# Antibody substitutions against a Mesorhizobium DUF3606 protein

The target is a DUF3606 domain-containing protein from an unclassified Mesorhizobium.

Target sequence: MQLPSTSLGYPYDVEAFGEKHGISREAAEVILHTNGPSRQKCDSAARSFVDFRNLREATVKPPAPSIK

Starting antibody Fv, numbered sequentially along each chain: VH: EVQLVQSGAEVKKPGSSVKVSCKASGGTLIIDVISWVRQAPGQGLEWMGGIILFFDKINYAQKFQGRVTITADESTSTAYMELSSLRSEDTAVYYCARLDLLYPDVSPSWGQGTLVTVSS VL: NFMLTQPHSVSESPGKTVTISCTRSSGSIGYNDVYWYQQRPGSAPTTVIYRNNKRPSGVPDRFSGSIDSSSNSASLTISGLKTEDEADYYCQSYDSGLTYYVFGGGTKLTVL

Backbone model:
């Protein structure tokens, strides 16, 4: 049994994970927090997030840089 | 540019509820962090909670747990914040704010604010 | 949870430089991005710095953001102060997994 103060660490560095998948640091933080400690689950969740972006860009205009 | 347009000002009696809407134009809500922040007269910004539809994630500040409900409707690109059991201390301007999670070079944006006045 | 502490007020003359601090009470300031918002009286906040040091389009380059790990703080620096910069300024960060946002108490900038 792990101690309450010993959290499951993120399987990747947050900044590096964001760069790996081309997502914001905040998105990387949410994905790692939710899907860790498994690298496979984190990578799969990130790919799903990016796939949603790609599908939307194929069917709609890209979001504006500001506010979006 | 995505703009956030909030519903109009409301005057409410103590004990009632208010539901404020926040419509995003020119974009989608599903991949965004939508936060609700209030500001009582002469006071600072106070985070109430937020929603991320894509991750099925809703969080509330502990102060508001049990009184606030945050929802969003992707089909209308509209987020909602409902605050129940209103008291005079809930008189404030209520803002929604948006952070884009997909694009790291997009800055956060704010709605225009909704004044909620709670008086008998 | 952690707190973000800002000075209640700062003042400086037009043309000068002011720095507004934002000190994190626990955990490293570098763990989570810091955002800065400007709010003029009667108006909604607007973003002047996001993700520690980035400026949105339309924000003058005299606004800059920085992180100092030794004091565990973020700073908003405004050079070449103009009277239009007179406003309240808030820093904001988040906790692990964006579980919640944390706002600083705000700083009133007076340009004398």
């Amino acid at each position: 049994m792990q101690l309450p103060s010993t959290s499951l660490g993120y399987p990747y560095d947050v900044e590096a994970f964001g760069e790996k998948h081309g997502i914001s640091r905040e998105a990387a933080e949410v994905i790692l927090h939710t899907n860790g400690p498994s690298r496979q689950k984190c990578d799969s969740a990130a790919r799903s997030f990016v796939d949603f972006r790609n599908l939307r860009e194929a069917t709609v205009k890209p979001p504006a840089p500001s506010i979006k | 540019e995505v703009q956030l347009v909030q519903s109009g000002a409301e005057v409410k009696k103590p004990g009632s509820s208010v539901k404020v809407s926040c419509k995003a134009s020119g974009g989608t809500l599903i991949i965004d962090v939508i936060s609700w922040v209030r500001q009582a007269p002469g006071q600072g910004l106070e985070w109430m909670g937020g929603i991320i539809l894509f991750f099925d994630k809703i969080n509330y500040a502990q102060k508001f747990q049990g009184r606030v409900t945050i929802t969003a409707d992707e089909s209308t690109s509209t987020a909602y914040m409902e605050l129940s059991s209103l008291r005079s201390e809930d008189t404030a301007v209520y803002y929604c704010a948006r952070l884009d999670l997909l694009y790291p070079d997009v800055s956060p944006s704010w709605g225009q604010g909704t004044l909620v006045t709670v008086s008998s | 949870n952690f707190m973000l502490t800002q000075p209640h007020s700062v003042s400086e003359s037009p043309g000068k430089t002011v720095t507004i601090s934002c000190t994190r009470s626990s955990g490293s300031i570098g763990y989570n991005d810091v955002y800065w918002y400007q709010q003029r009286p009667g108006s909604a906040p607007t973003t002047v710095i996001y993700r520690n040091n980035k400026r949105p389009s339309g924000v003058p380059d005299r606004f800059s953001g920085s992180i100092d790990s030794s004091s565990n703080s973020a700073s908003l620096t405004i050079s070449g102060l103009k009277t239009e910069d007179e406003a309240d300024y808030y820093c904001q960060s988040y906790d692990s997994g964006l579980t919640y946002y944390v706002f600083g108490g705000g700083t009133k900038l007076t340009v004398l």

Every structure here, and every gain, loss or tie, is a computed estimate rather than a measurement.

## 1. Light-chain G97D

Light-chain G97D makes the antibody less likely to bind, by the model, than the starting design, which serves as the reference until something beats it. This CDR-L3 glycine hydrogen-bonds through its backbone to target E29. Aspartate would bring bulk and negative charge close to that glutamate, but with no reliable structure for the variant, this explanation is only an inference.

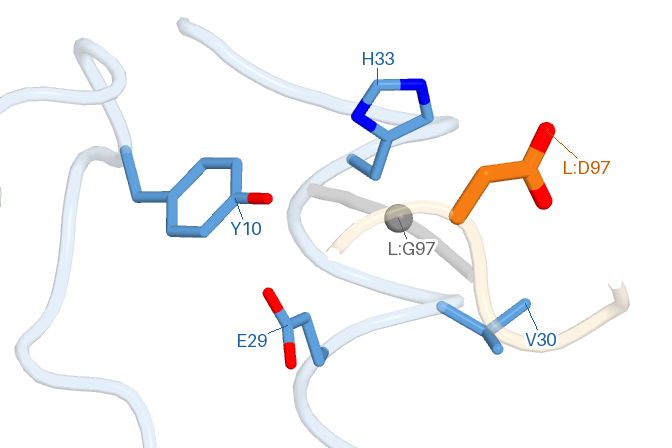
Light-chain G97D, with the old residue in gray, the new side chain in orange, and target Y10, E29, V30 and H33 in blue. Only one of the repeated predictions is pictured each time, with dashes for its possible hydrogen bonds; some don't hold up in repeat predictions, and the text doesn't count them.

## 2. Light-chain G97S

With light-chain G97S, the modelled chance of binding also falls. Serine loses the backbone bond to target E29 and only grazes target V30 and H33. The antibody shifts, so that light-chain S96 bonds to E29 while light-chain L98 leaves it. Since even a small, neutral replacement hurts, glycine's flexibility or lack of a side chain probably matters here.

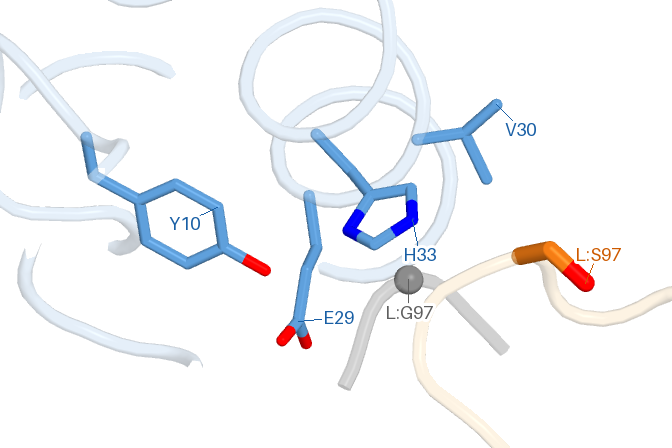
Light-chain G97S with target Y10, E29, V30 and H33.

## 3. Heavy-chain T28I

Heavy-chain T28I is about as likely to bind as the reference, by the model. In CDR-H1, threonine only brushes target R56, whereas isoleucine rests against it. Light-chain Y31 also picks up target P4. The added contact brings no clear benefit, and the substitution is not kept.

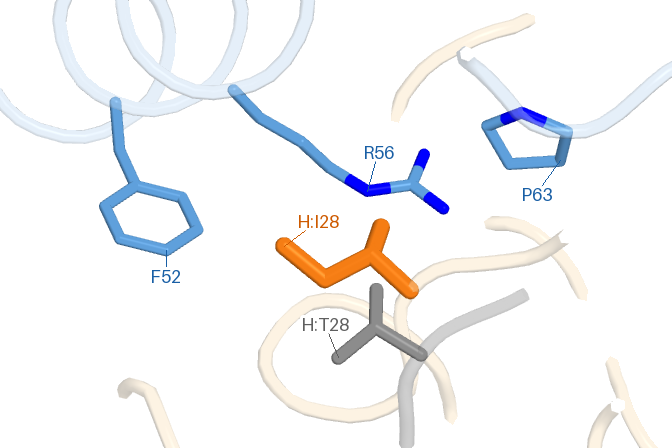
Heavy-chain T28I alongside target F52, R56 and P63.

## 4. Light-chain R51L + G97D

The model finds light-chain R51L + G97D far less likely to bind. In the reference, R51 of CDR-L2 lies against target E26 and forms a salt bridge, which leucine cannot do. The design has no dependable structure to inspect, but it fares worse than G97D alone, suggesting that removing the positive charge beside E26 adds its own cost.

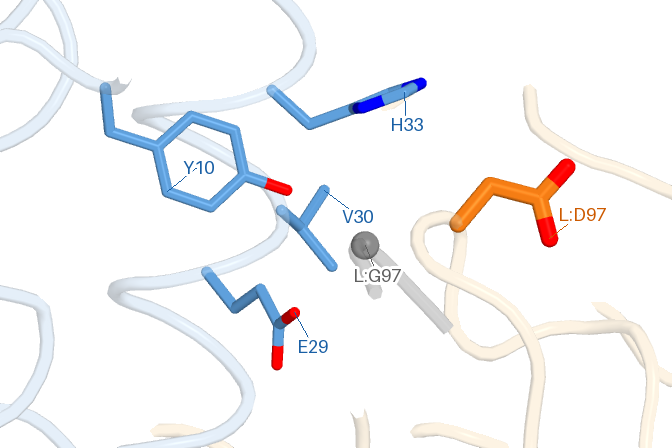
Light-chain G97D, one substitution of the pair, with target Y10, E29, V30 and H33.

## 5. Heavy-chain L102M + light-chain R51K

Heavy-chain L102M + light-chain R51K leaves the predicted likelihood of binding essentially unchanged. Methionine takes over leucine's CDR-H3 contact with target R53, and lysine preserves the salt bridge to target E26. The pose moves and light-chain L98 loses target E29, but conserving the chemistry at both sites appears to be enough. Neither substitution is carried forward.

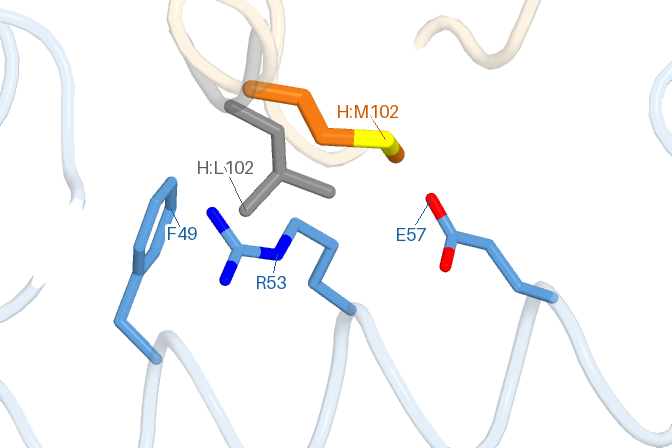
Heavy-chain L102M with target F49, R53 and E57.

## 6. Heavy-chain I30V + L101T

For heavy-chain I30V + L101T, binding becomes less likely in the model. The original I30, in CDR-H1, leans on target F52. L101, in CDR-H3, makes a backbone hydrogen bond to target S24 and sits against target E26 and A27. Both replacements are smaller and may fill these sites poorly, but the structure is uncertain and neither can be blamed alone.

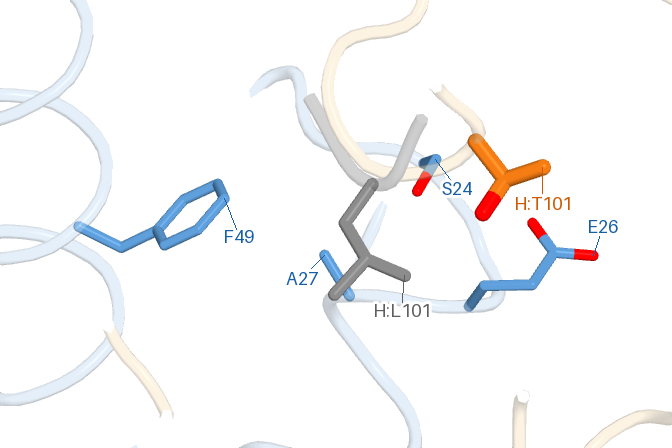
Heavy-chain L101T with target S24, E26, A27 and F49.

## 7. Heavy-chain S109A

Heavy-chain S109A makes no appreciable difference to the modelled chance of binding. Neither serine nor alanine holds a lasting contact with the target from this CDR-H3 position, which may explain the tolerance. The antibody moves and light-chain Y31 meets target S5, but the reference stays the same.

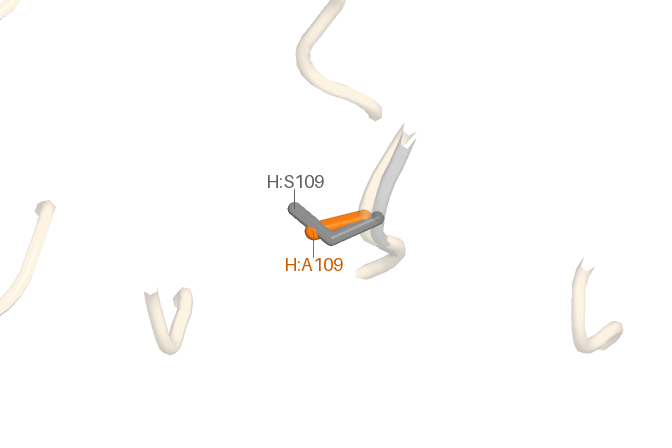
Heavy-chain S109A, with the old binder overlaid on the new pose and no target residue near enough to draw.

## 8. Heavy-chain L101Y

The design with heavy-chain L101Y is less likely to bind, by the model. Tyrosine keeps leucine's contact with target E26 but gives up target A27 and the backbone bond to target S24. As the antibody repositions, heavy-chain L102 reaches A27, while heavy-chain I30 loses target F52 and heavy-chain I31 loses both F49 and F52. The ring seems a poor fit for leucine's site, with effects that reach another loop.

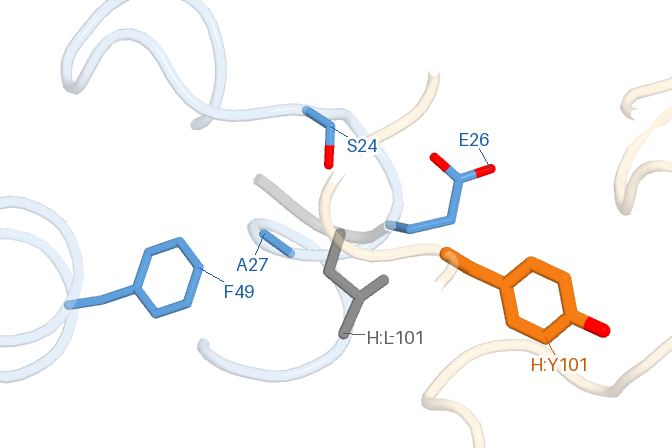
Heavy-chain L101Y alongside target S24, E26, A27 and F49.

## 9. Light-chain D33N

Light-chain D33N is more likely to bind, by the model, and becomes the reference. The CDR-L1 aspartate holds a negative charge close to target E26. Asparagine has nearly the same shape, but its neutral amide hydrogen-bonds to that glutamate. Turning a repulsion into an attraction probably explains the gain, which comes despite heavy-chain I52 losing touch with target V30.

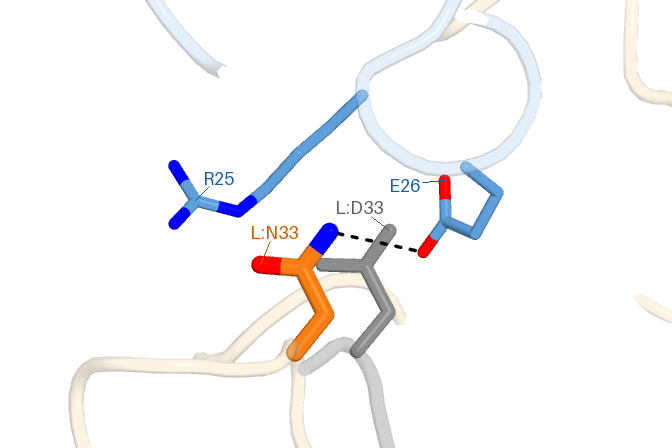
Light-chain D33N with target R25 and E26.

## 10. Heavy-chain L101K

Adding heavy-chain L101K to the new reference lowers the predicted likelihood of binding. Leucine's backbone bonding to target S24 and its contacts with target E26 and A27 give way to a glancing touch on S24. Heavy-chain L102 bonds to S24 instead but leaves target R53. Meanwhile, heavy-chain L99 loses E26, and the acidic heavy-chain D100 ends up near it. Although lysine's charge complements E26, leucine's shape appears to matter more.

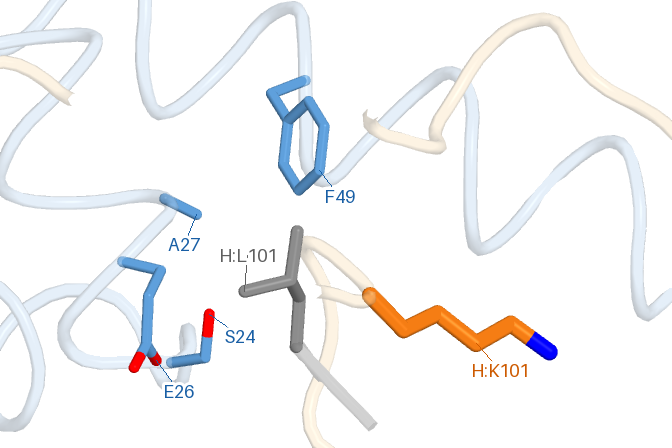
Heavy-chain L101K with target S24, E26, A27 and F49.

## 11. Heavy-chain K57V

The model rates heavy-chain K57V about as likely to bind as the reference. This CDR-H2 position stays peripheral, with lysine skimming target V30 and valine skimming target T34. Elsewhere, heavy-chain I52 regains V30, light-chain G97 makes a backbone bond to target Y10, and light-chain T99 meets target H33. These additions yield no clear advantage, and lysine stays.

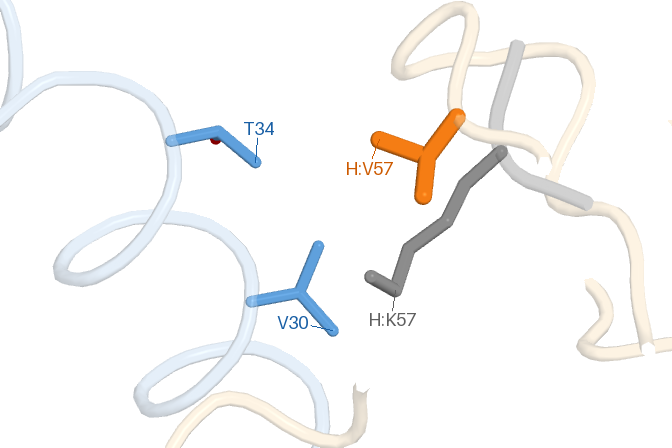
Heavy-chain K57V alongside target V30 and T34.

## 12. Heavy-chain L99A

Heavy-chain L99A leaves the antibody less likely to bind in the model. This CDR-H3 leucine rests against target E26, while alanine makes no consistent contact. With no other contacts changing, the lost packing is the likely cause. Even a glutamate has a nonpolar stretch that a leucine can cover.

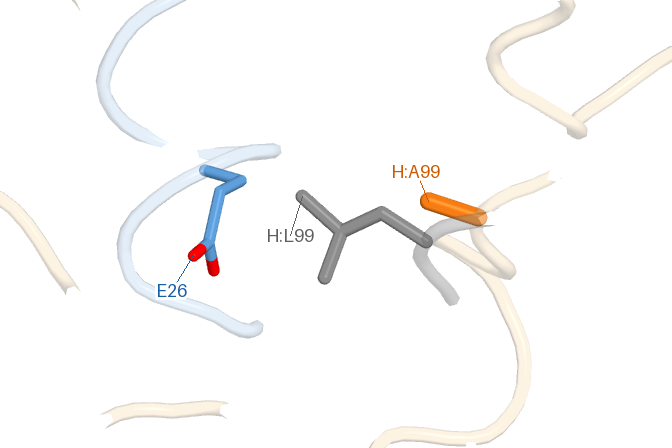
Heavy-chain L99A with target E26.

## 13. Light-chain R51H

Binding is predicted to be less likely with light-chain R51H. Arginine's salt bridge to target E26 disappears, and histidine, shorter and mostly uncharged at neutral pH, hardly reaches the glutamate. Taken with the lysine and leucine designs, this suggests that the position needs a long, positive side chain.

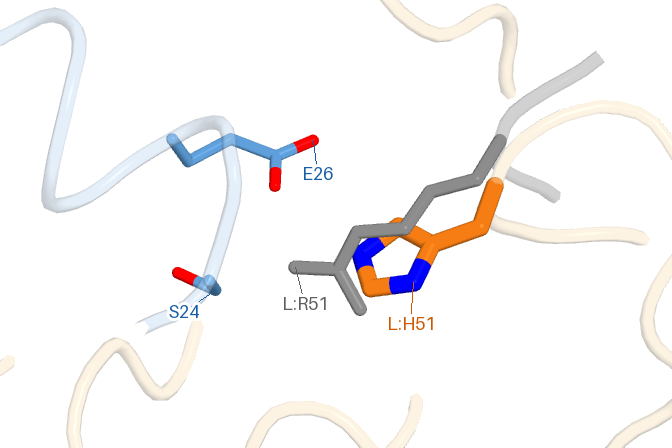
Light-chain R51H with target S24 and E26.

## 14. Heavy-chain L101I + light-chain G97Y

Heavy-chain L101I + light-chain G97Y reduces the modelled chance of binding. Isoleucine contacts target E26, A27 and F49 and still hydrogen-bonds to target S24, but the backbone-to-backbone link with S24 is gone. Tyrosine lies against target H33 and forfeits glycine's bond to target E29, which light-chain Y94 engages in the shifted pose. Either lost bond could matter, and this design cannot separate them.

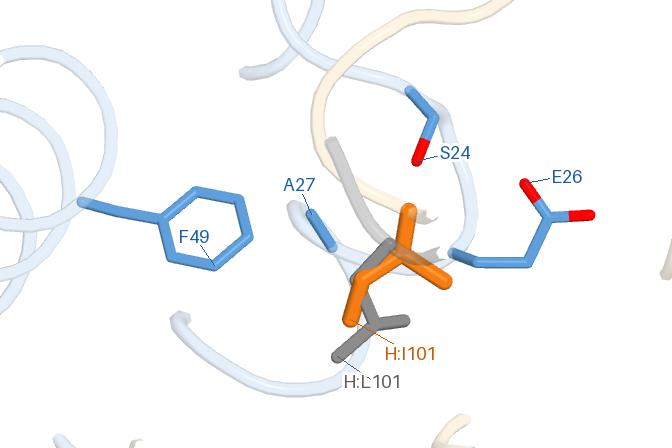
Heavy-chain L101I alongside target S24, E26, A27 and F49.

## 15. Heavy-chain F55Y

By the model, heavy-chain F55Y is less likely to bind. Both rings sit in CDR-H2 against target V30, I31 and F49, and heavy-chain L102 gains target R56, so the contacts do not explain the drop. One possibility is that tyrosine's hydroxyl is costly to bury on such a hydrophobic patch.

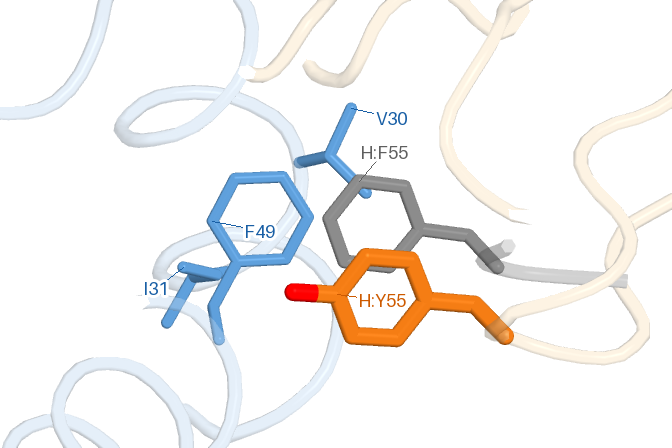
Heavy-chain F55Y with target V30, I31 and F49.

## 16. Heavy-chain L102K + light-chain N32F

Heavy-chain L102K + light-chain N32F raises the predicted likelihood of binding, and both substitutions enter the reference. Lysine gives up leucine's contact with target F49 but stays against target R53 and adds a backbone hydrogen bond to it. In CDR-L1, phenylalanine trades asparagine's faint contact with target E29 for an equally faint one with target Q2.

The pose also changes. Heavy-chain I31 reaches R53, light-chain Y31 meets target V14 and hydrogen-bonds to E29, and heavy-chain P104 leaves target S24. The benefit may come from this wider rearrangement, and it cannot be assigned to either substitution alone.

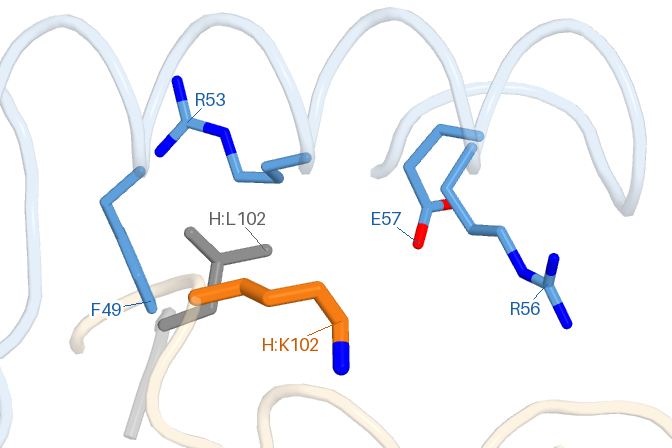
Heavy-chain L102K with target F49, R53, R56 and E57.

## 17. Heavy-chain V33R

With heavy-chain V33R, the antibody is more likely to bind, by the model, and the substitution is kept. Neither valine nor arginine makes a stable target contact from this CDR-H1 position. Elsewhere, heavy-chain E74 in the framework gains a salt bridge to target R56, heavy-chain L101 loses target A27 and F49, and light-chain L98 loses target E29. The effect seems indirect, and the contacts do not show how arginine produces it.

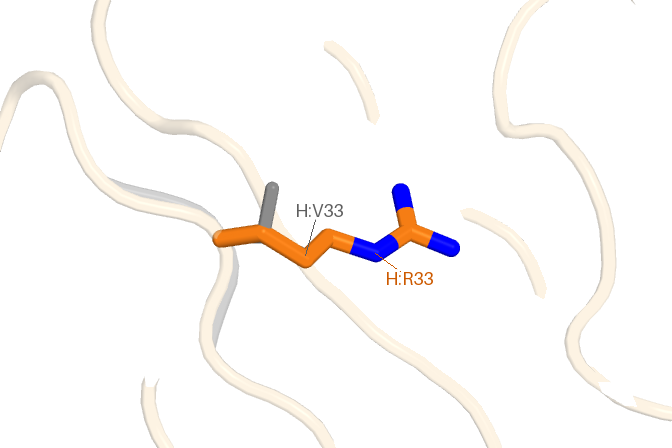
Heavy-chain V33R, with no target residue close enough to show.

## The resulting antibody

Design 17 is the best overall and is far more likely to bind than the starting antibody, by the model. It carries heavy-chain V33R + L102K and light-chain N32F + D33N, and its interface is predicted with confidence.

Final sequence: VH: EVQLVQSGAEVKKPGSSVKVSCKASGGTLIIDRISWVRQAPGQGLEWMGGIILFFDKINYAQKFQGRVTITADESTSTAYMELSSLRSEDTAVYYCARLDLKYPDVSPSWGQGTLVTVSS VL: NFMLTQPHSVSESPGKTVTISCTRSSGSIGYFNVYWYQQRPGSAPTTVIYRNNKRPSGVPDRFSGSIDSSSNSASLTISGLKTEDEADYYCQSYDSGLTYYVFGGGTKLTVL

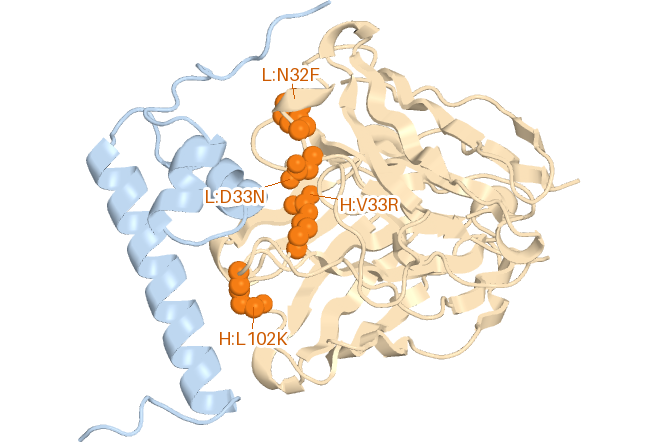
The whole final complex, with the target in pale blue, the binder in pale orange, and side chains that differ from the start as orange spheres.

## What this target wants from a binder

The predictions favor an interface built around target E26. That means a long, positive side chain at light-chain position 51, neutral hydrogen-bond donors at light-chain N33, Y35 and Y94, and nonpolar cover from heavy-chain L99 and L101 and light-chain L98. Backbone bonds appear important too: leucine is preferred at heavy-chain 101, which bonds to target S24, and glycine at light-chain 97, which joins light-chain Y31 in engaging target E29.

The target's hydrophobic patch of V30, I31, F49 and F52 is met by nonpolar heavy-chain I30, I31, F54 and F55, with phenylalanine favored over tyrosine at 55. The predictions also favor heavy-chain K102, beside target R53, together with light-chain F32, as well as heavy-chain R33, though the reasons are less clear.

They argue against placing acidic residues near target E26 or E29, removing the charge at light-chain 51, trimming heavy-chain L99 to alanine, and replacing heavy-chain L101 or light-chain G97.